Editing a nanobody against HisH

The target is the imidazole glycerol phosphate synthase subunit HisH from Alphaproteobacteria.

Target sequence: MNIGIIDYGSGNLHSVHNAVRHAAAETNRDDHILRVTTAAELAACDQIILPGVGHFADCIAGLAAVDGLIETLNELVQEKARPFLGICVGMQLLADTGTEGGKTIAGLGWIPGQVKHLAGLIPTGDAASLKIPHMGWNHLHQHQPEHAVLANLPAQTQVYFVHSYMFELARSSDCLASASYGVDIPALIGRDNVLATQFHPEKSQQAGQIFLAGFLRWRP

Starting nanobody, numbered sequentially along the chain: DVQLVESGGGLVQPGGSLRLSCAASGRTSSIYLTGWFRQAPGKEREFVVAIFYNGATHDAVSLEGRFTISRDNAKNTVYLQINSLRPEDTAVYYCASSNSAILDYDNYEGSFDYWGQGTLVTVSS

Modelled complex:
């Protein structure tokens, strides 16, 4: 199987690549982990991972700058139903839009909702004691523990977060797991063949490895 | 390069409706944002509405929902439906597009790379 990690000039791909390679070895499969920089390379992938860090606008601009990449991504994921995982900002890019400093930026539009800054979403009394970014280990509250990618995660699992923006979902059924940080933060979202995490599986030690192995075995 | 051609303008009576078209040609696969602007006589050009490549839309707040944007990807054409026309809607209507999926609320015009020549809508008084 060809597992594509999209490199569009954003994020620390080395950590994601290493974590995926480690998880693939544990699945006892002959998988090829590919760093994807062109639409042609993407078209050859059986599973797709979209990492992202930094600003929503920069990540969208990075994808758009690669000729044909967004069109091919839409074809493979939305039309051909290839399994997809978004990580951190890569999760947020699935929204209809994100807002940053007087700008509206269109995401991929695969999961209904908007990406907004945490400061505007946390109730005022609670915000006095909570720092932004949301940074550190936090408990994963599983809403669909029977889901294939959650089935092997313990109920008291903690995972690593570092983010200042949050995906405000239009449909609560797209939230598979959440974390509490002054507001309920969608931590794992999914629909059909699409999954995405706000947390970083590549920084979440054993829990991240169990999750990634579950994704690699996942047959939606 | 992208070329944009507006059509559908004309003379209409108050309370009527009109549908404008913006046909795109050239490198249309690189269009991530399409918008409509208008310029009334003696006024600055103002933003009306935009549609992103993913189907999300953004309207100018002052237009009270009378302007609806839609897209036909098979024809590479974006439409502006104008309902309940008023004399103050008399303007040249411009289509614009961008290779970027970013709409800057502080500089709407700067968000767009390519512009059509405009189509005149006249609402009789």
């Amino acid at each position: 199987m060809n597992i594509g990690i999209i490199d569009y000039g954003s994020g620390n791909l080395h950590s994601v690549h290493n974590a995926v390679r480690h998880a693939a070895a544990e699945t006892n499969r002959d998988d090829h982990i590919l760093r994807v920089t062109t639409a042609a390379e993407l078209a050859a992938c059986d599973q797709i991972i979209l990492p992202g860090v930094g600003h929503f606008a920069d990540c969208i601009a990075g994808l758009a700058a690669v000729d044909g990449l967004i069109e091919t991504l839409n074809e493979l994921v939305q039309e051909k139903a290839r399994p997809f995982l978004g990580i951190c900002v890569g999760m947020q890019l699935l929204a209809d839009t994100g807002t940053e400093g007087g700008k509206t930026i269109a995401g991929l539009g695969w999961i209904p909702g908007q990406v907004k800054h945490l400061a505007g979403l946390i109730p005022t009394g609670d915000a006095a004691s909570l720092k932004i970014p949301h940074m550190g280990w936090n408990h994963l509250h599983q809403h669909q523990p029977e889901h294939a990618v959650l089935a092997n995660l313990p109920a008291q699992t903690q995972v690593y977060f570092v983010h200042s923006y949050m995906f405000e979902l239009a449909r609560s059924s797209d939230c598979l797991a959440s974390a509490s940080y002054g507001v309920d933060i969608p931590a794992l979202i999914g629909r059909d063949n699409v999954l995405a995490t706000q947390f970083h599986p590549e920084k979440s030690q054993q829990a991240g490895q169990i999750f990634l192995a579950g994704f690699l075995r996942w047959r939606p | 390069d992208v070329q944009l051609v507006e059509s559908g303008g004309g003379l209409v009576q108050p309370g009527g409706s009109l549908r404008l078209s913006c046909a795109a040609s050239g490198r249309t696969s690189s269009i991530y944002l399409t918008g409509w602007f208008r310029q009334a006589p003696g006024k600055e050009r103002e933003f009306v509405v935009a549609i992103f490549y993913n189907g999300a839309t953004h309207d100018a707040v002052s237009l009270e929902g009378r302007f609806t944007i839609s897209r036909d990807n098979a024809k590479n054409t974006v439409y502006l439906q104008i309902n309940s026309l008023r004399p103050e809607d008399t303007a040249v209507y411009y289509c614009a597009s961008s290779n970027s999926a970013i709409l800057d609320y502080d500089n709407y015009e700067g968000s767009f790379d390519y512009w059509g020549q405009g189509t005149l809508v006249t609402v009789s008084s």

All structures and binding effects here are computed, and only experiments could confirm them.

Q: Is the candidate with binder Asn99 to Gly, in CDR3, predicted to strengthen or weaken binding?

A: Neither; predicted binding stays about the same. Neither residue keeps a steady contact with the target, so losing the side chain appears to cost little. The starting design remains the template, the best design so far, on which each candidate is built.

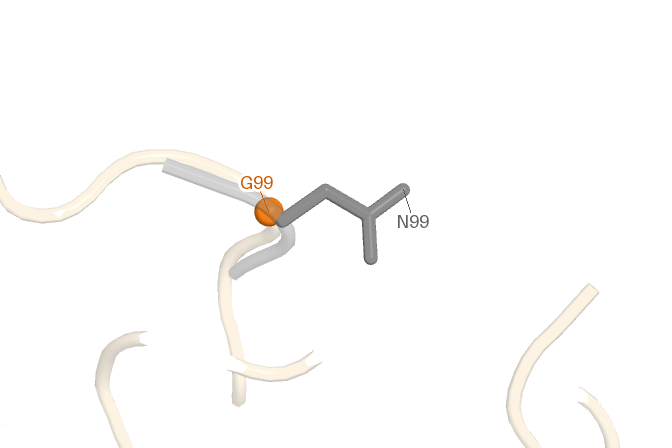
Asn99 to Gly, with the old side chain gray and the new orange; target residues, blue elsewhere, are too distant to be drawn. Each close-up shows one of several predicted models, with close polar atoms joined by dashes; the discussion ignores those that don't recur across predictions.

Q: Consider Tyr53 to Ile, in CDR2. Does it raise, lower or preserve predicted binding?

A: It lowers it sharply. Tyr53 rests against target Ala106 and hydrogen-bonds to the backbone of target Gly107, whereas the isoleucine candidate cannot be placed with confidence. Losing both the ring and its hydroxyl is a likely cause. The template keeps Tyr53.

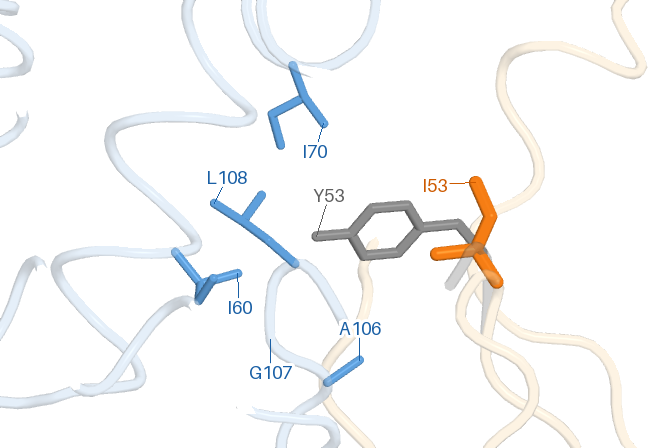
Tyr53 to Ile, with target Ile60, Ile70, Ala106, Gly107 and Leu108.

Q: Is the Tyr53 to Trp candidate predicted to bind worse than the template?

A: Yes, far worse, and it is dropped. Again no reliable pose emerges. An aromatic ring alone seems insufficient: tryptophan is bulkier and probably cannot reproduce tyrosine's hydrogen bond to target Gly107.

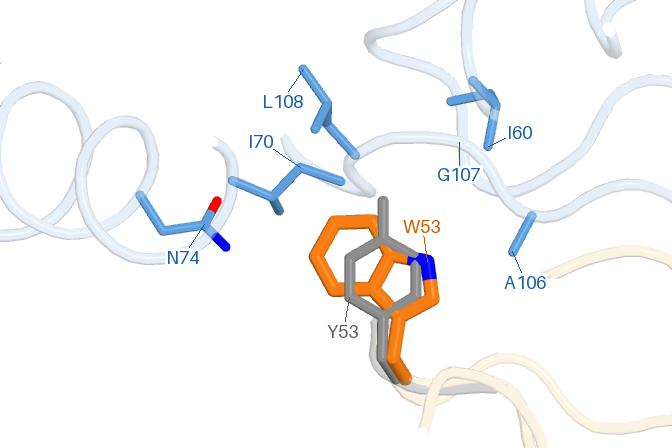
Tyr53 to Trp, with target Ile60, Ile70, Asn74 and Ala106 through Leu108.

Q: Is the binder improved by Tyr32 to Val in CDR1, together with Asn54 to Asp in CDR2?

A: It appears not; predicted binding worsens greatly, and the template stands. Tyr32 lies against target Ala64 and Ile70, and Asn54 hydrogen-bonds to the backbone of target Asp96 and Gly107. The candidate has no dependable pose. Valine has less reach, and aspartate replaces a hydrogen-bond donor with a negative charge, so either edit could be responsible.

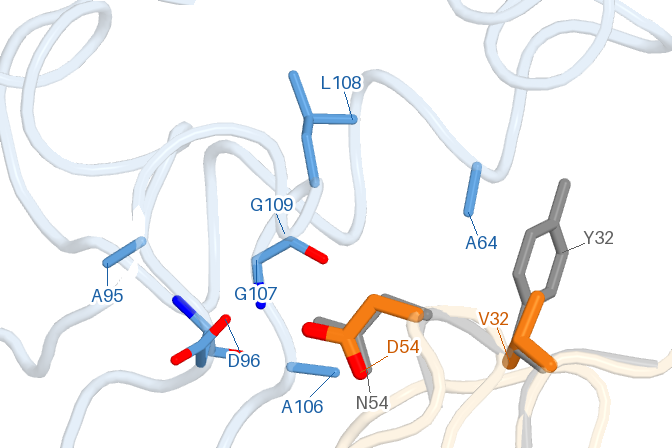
Tyr32 to Val and Asn54 to Asp, laid onto the template's pose, with target residues including Ala64, Asp96 and Gly107.

Q: Is Ser29 to Arg, in CDR1, predicted to strengthen or weaken binding?

A: Neither; the prediction is about level, so Ser29 stays. Serine only grazes target Glu71, on a helix, while arginine forms a salt bridge with it. The cost of ordering a flexible side chain and shedding water may cancel that attraction.

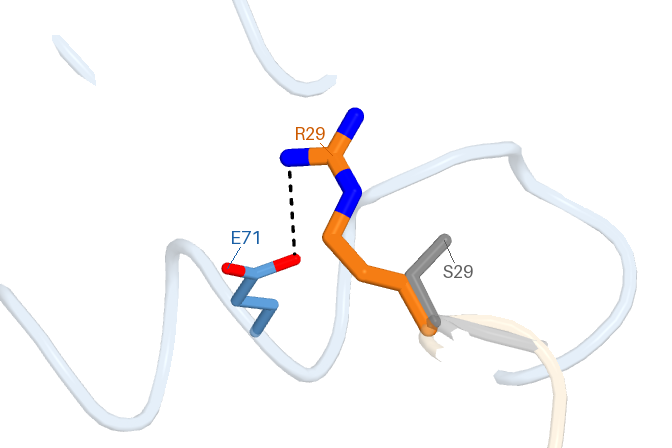
Ser29 to Arg, with target Glu71.

Q: Consider Ala101 to Leu, in CDR3. Does it raise, lower or preserve predicted binding?

A: It raises it, and this candidate becomes the template. Alanine offers only a backbone hydrogen bond to target Ala106. Leucine keeps that bond and also nestles against target Ile60 and Ala106, apparently covering a nonpolar patch between helix and strand that alanine is too short to reach.

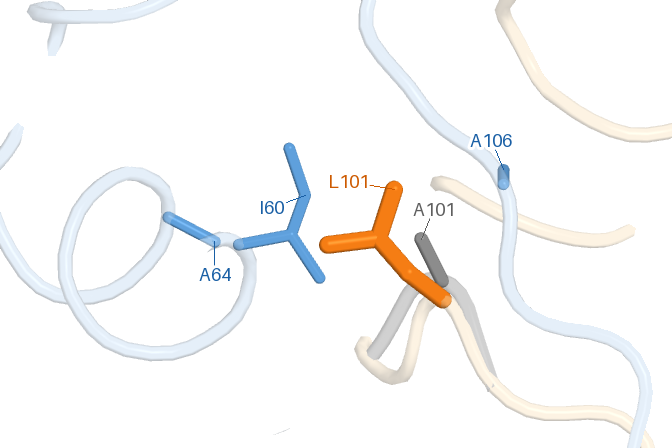
Ala101 to Leu, with target Ile60, Ala64 and Ala106.

Q: With Ser30 to Arg in CDR1 and Ile102 to Thr in CDR3, is predicted binding worse than the template's?

A: No, it is better, and both edits are carried forward. Binder position 30 has no steady contact in either model, and Thr102 leans on target Lys103 and Ile105 just as isoleucine does. These contacts do not explain the gain, and neither edit can be credited alone.

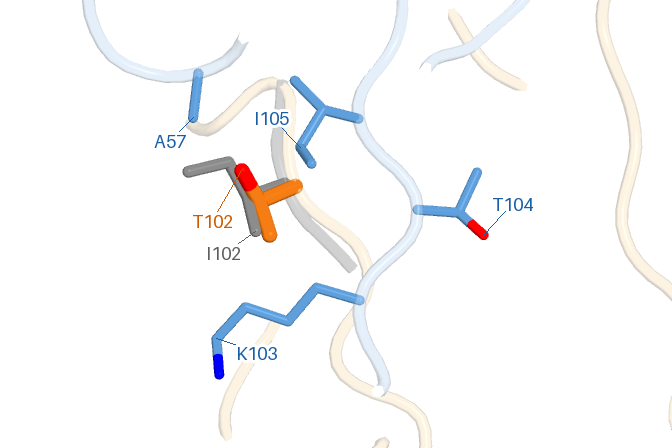
Ile102 to Thr, with target Ala57, Lys103, Thr104 and Ile105.

Q: Is the binder improved by Leu101 to Arg?

A: It appears not; predicted binding falls steeply, so Leu101 stays. Arginine retains the backbone bond but gives up the packing against target Ile60 and Ala106. Binder Tyr32 also loses touch with target Ala64, and binder Tyr53 with target Ile70. A charge on this nonpolar patch seems to unsettle its neighbors too.

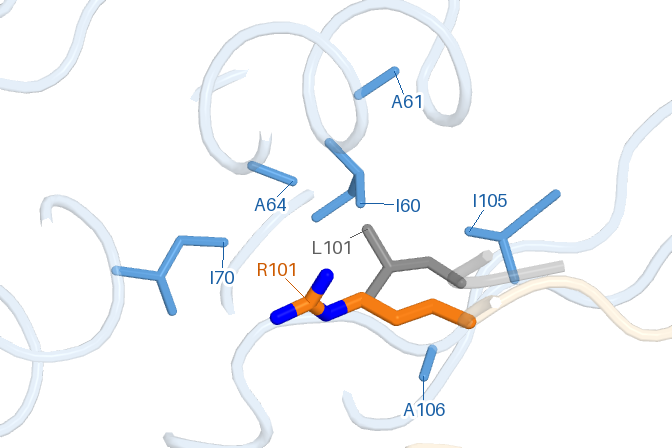
Leu101 to Arg, with target residues including Ile60, Ala64, Ile70 and Ala106.

Q: Is Phe52 to Ile, in CDR2, predicted to strengthen or weaken binding?

A: It is predicted to weaken it greatly, and the template is unchanged. Phe52 spans the target's strand residues Thr97, Thr104 and Ala106; with isoleucine, the binder's placement becomes uncertain. A short, branched side chain probably cannot cover the same surface as a flat ring.

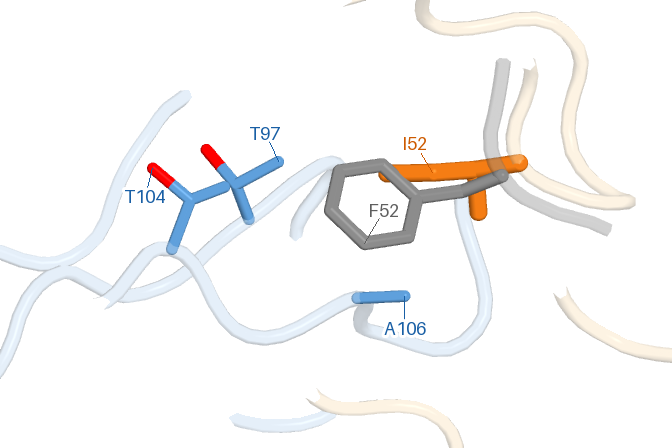
Phe52 to Ile, with target Thr97, Thr104 and Ala106.

Q: Consider Phe52 to Leu. Does it raise, lower or preserve predicted binding?

A: It lowers it by a wide margin, so Phe52 remains. Leucine still meets target Ala106 but loses both threonines. Taken with isoleucine, this suggests that the site needs the ring's breadth as well as its nonpolar character.

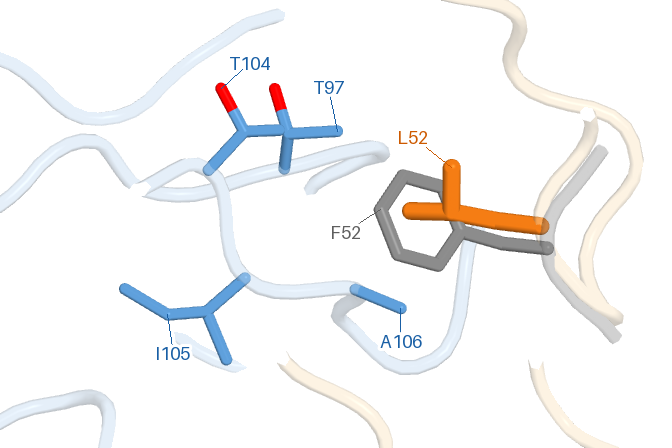
Phe52 to Leu, with target Thr97, Thr104, Ile105 and Ala106.

Q: Is the candidate with Leu103 to Arg, in CDR3, predicted to bind worse than the template?

A: Yes, far worse, and it is set aside. Leu103 makes a backbone-to-backbone hydrogen bond with target Thr104, while the arginine candidate yields no trustworthy pose. Arginine could in principle make that bond, so the contact alone does not explain the loss. Leucine may help hold the loop's shape.

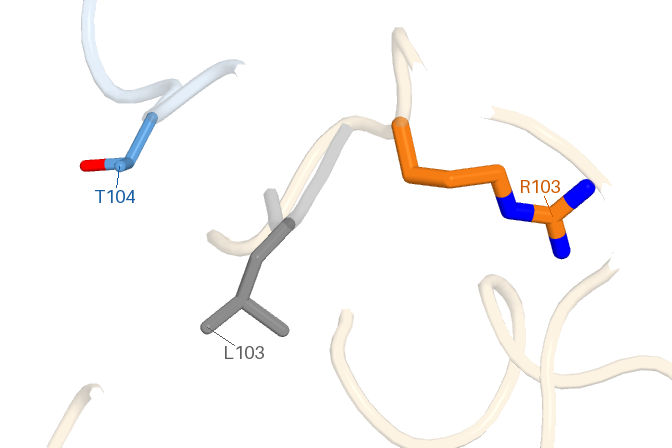
Leu103 to Arg, laid onto the template's pose, with target Thr104.

Q: Is the binder improved by Tyr105 to His, in CDR3?

A: It appears so; predicted binding strengthens, and His105 joins the template. Histidine keeps tyrosine's backbone bond and packing with target Gly102, as well as a hydrogen bond to target Thr104, but no longer presses against that threonine. A smaller polar ring may suit this loop edge, though no added contact accounts for the gain.

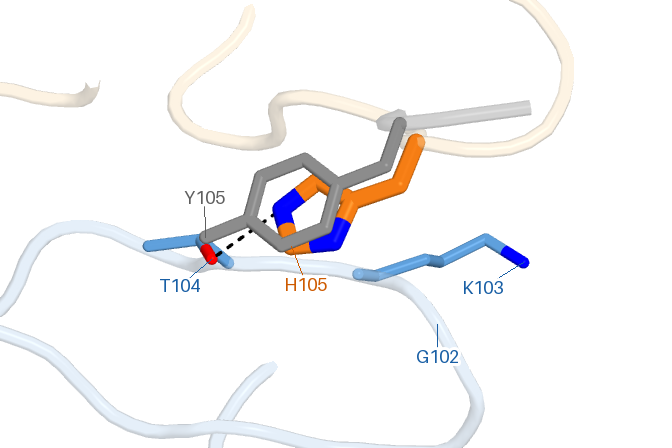
Tyr105 to His, with target Gly102, Lys103 and Thr104.

Q: Are Ser29 to Met and Tyr32 to Arg, together in CDR1, predicted to strengthen or weaken binding?

A: Neither; predicted binding is similar, and the template stands. Met29 makes no steady contact where serine brushes target Glu71. Arg32 trades tyrosine's contact with target Ala64 for a salt bridge to that glutamate. Tyr32 thus looks replaceable here, although the two edits could offset each other.

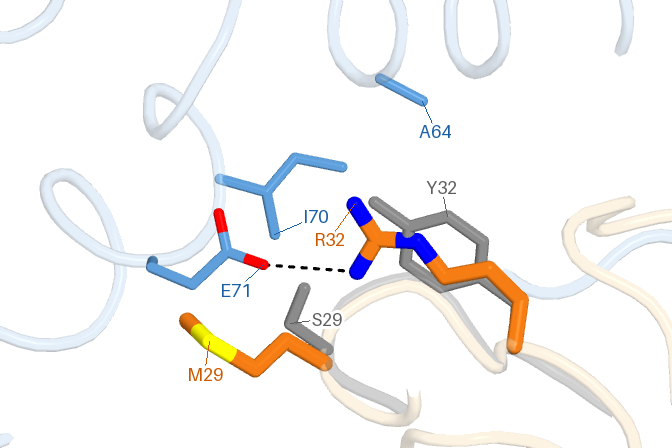
Ser29 to Met and Tyr32 to Arg, with target Ala64, Ile70 and Glu71.

Q: Consider Leu103 to Gln with Asp104 to Asn, in CDR3. Does the pair raise, lower or preserve predicted binding?

A: It lowers it, and neither edit is kept. Binder position 103 retains its backbone bond to target Thr104, and binder position 104 still sits against target Lys103. The unchanged contacts leave the cause open: it could be the loss of a negative charge beside the lysine, the loss of leucine, or both.

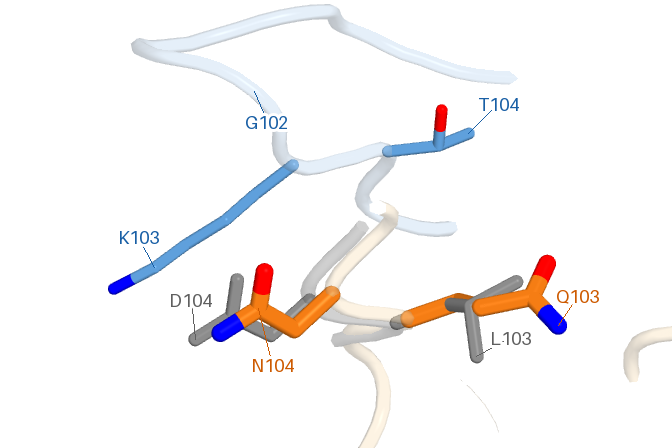
Leu103 to Gln and Asp104 to Asn, with target Gly102, Lys103 and Thr104.

Q: Is the candidate with Thr102 to Pro, in CDR3, predicted to bind worse than the template?

A: Yes, much worse, so Thr102 stays. Proline still touches target Lys103 and Ile105, but neighboring binder Leu101 loses its backbone bond to target Ala106. Binder Arg30 also loses a salt bridge to target Asp67, which it makes in the current template.

Binder Tyr32 leaves target Ala64 to contact and hydrogen-bond with target Ala106, and binder Phe52 gains target Ile105, yet these additions do not compensate. Proline's rigid ring probably distorts the backbone pairing and shifts the interface.

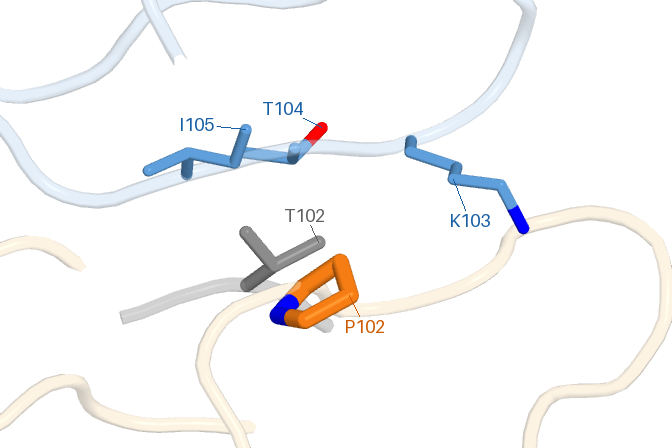
Thr102 to Pro, with target Lys103, Thr104 and Ile105.

Q: Is the binder improved by Ala56 to Gly, in CDR2?

A: It appears not; predicted binding worsens, and Ala56 stays. Alanine lightly touches target Asp96 and Thr97, while glycine has no steady contact. That small contact may matter, or glycine may loosen the loop carrying binder Phe52, Tyr53 and Asn54.

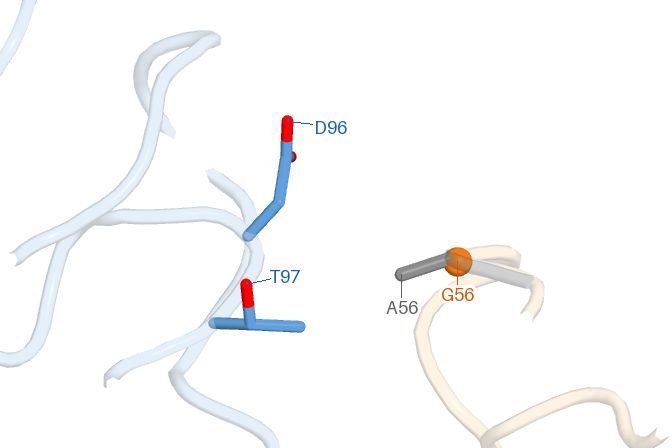
Ala56 to Gly, with target Asp96 and Thr97.

The best design overall carries Ser30 to Arg, Ala101 to Leu, Ile102 to Thr and Tyr105 to His. It is predicted to bind far better than the starting nanobody, and its interface is modeled with confidence.

Final sequence: DVQLVESGGGLVQPGGSLRLSCAASGRTSRIYLTGWFRQAPGKEREFVVAIFYNGATHDAVSLEGRFTISRDNAKNTVYLQINSLRPEDTAVYYCASSNSLTLDHDNYEGSFDYWGQGTLVTVSS

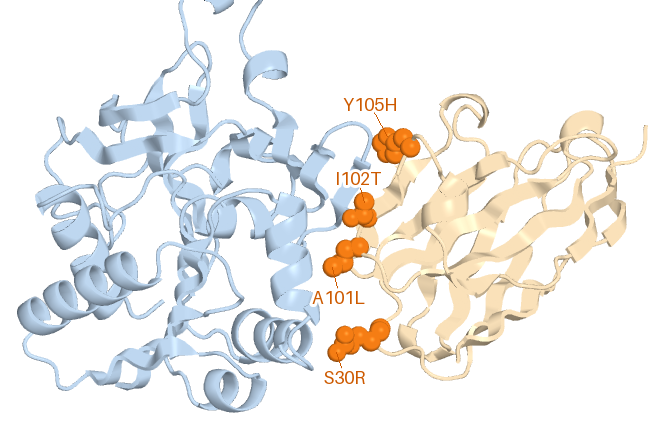
The final complex, with the target pale blue, the binder pale orange and the side chains that differ from the start as orange spheres.

The predictions favor a binder whose CDR3 runs along the target from Gly102 to Ala106, with backbone hydrogen bonds from binder positions 101, 103 and 105. They favor nonpolar leucine at 101, reaching target Ile60, and histidine over tyrosine at 105. Binder Leu103 and Asp104 are worth keeping. Thr102 is supported only jointly with Arg30, which in the final model pairs with target Asp67 and hydrogen-bonds to the backbone of target Ala64.

In CDR2, the predictions favor the broad ring of Phe52, the ring and hydroxyl of Tyr53, and alanine over glycine at 56. Asn54 bonds to the target backbone and is prudent to retain, though it is never edited alone. Binder positions 29 and 32 look more tolerant, but candidates with a salt bridge to target Glu71 show no predicted gain. The binder edits to avoid are arginine at 101 or 103, proline at 102, isoleucine or leucine at 52, and isoleucine or tryptophan at 53.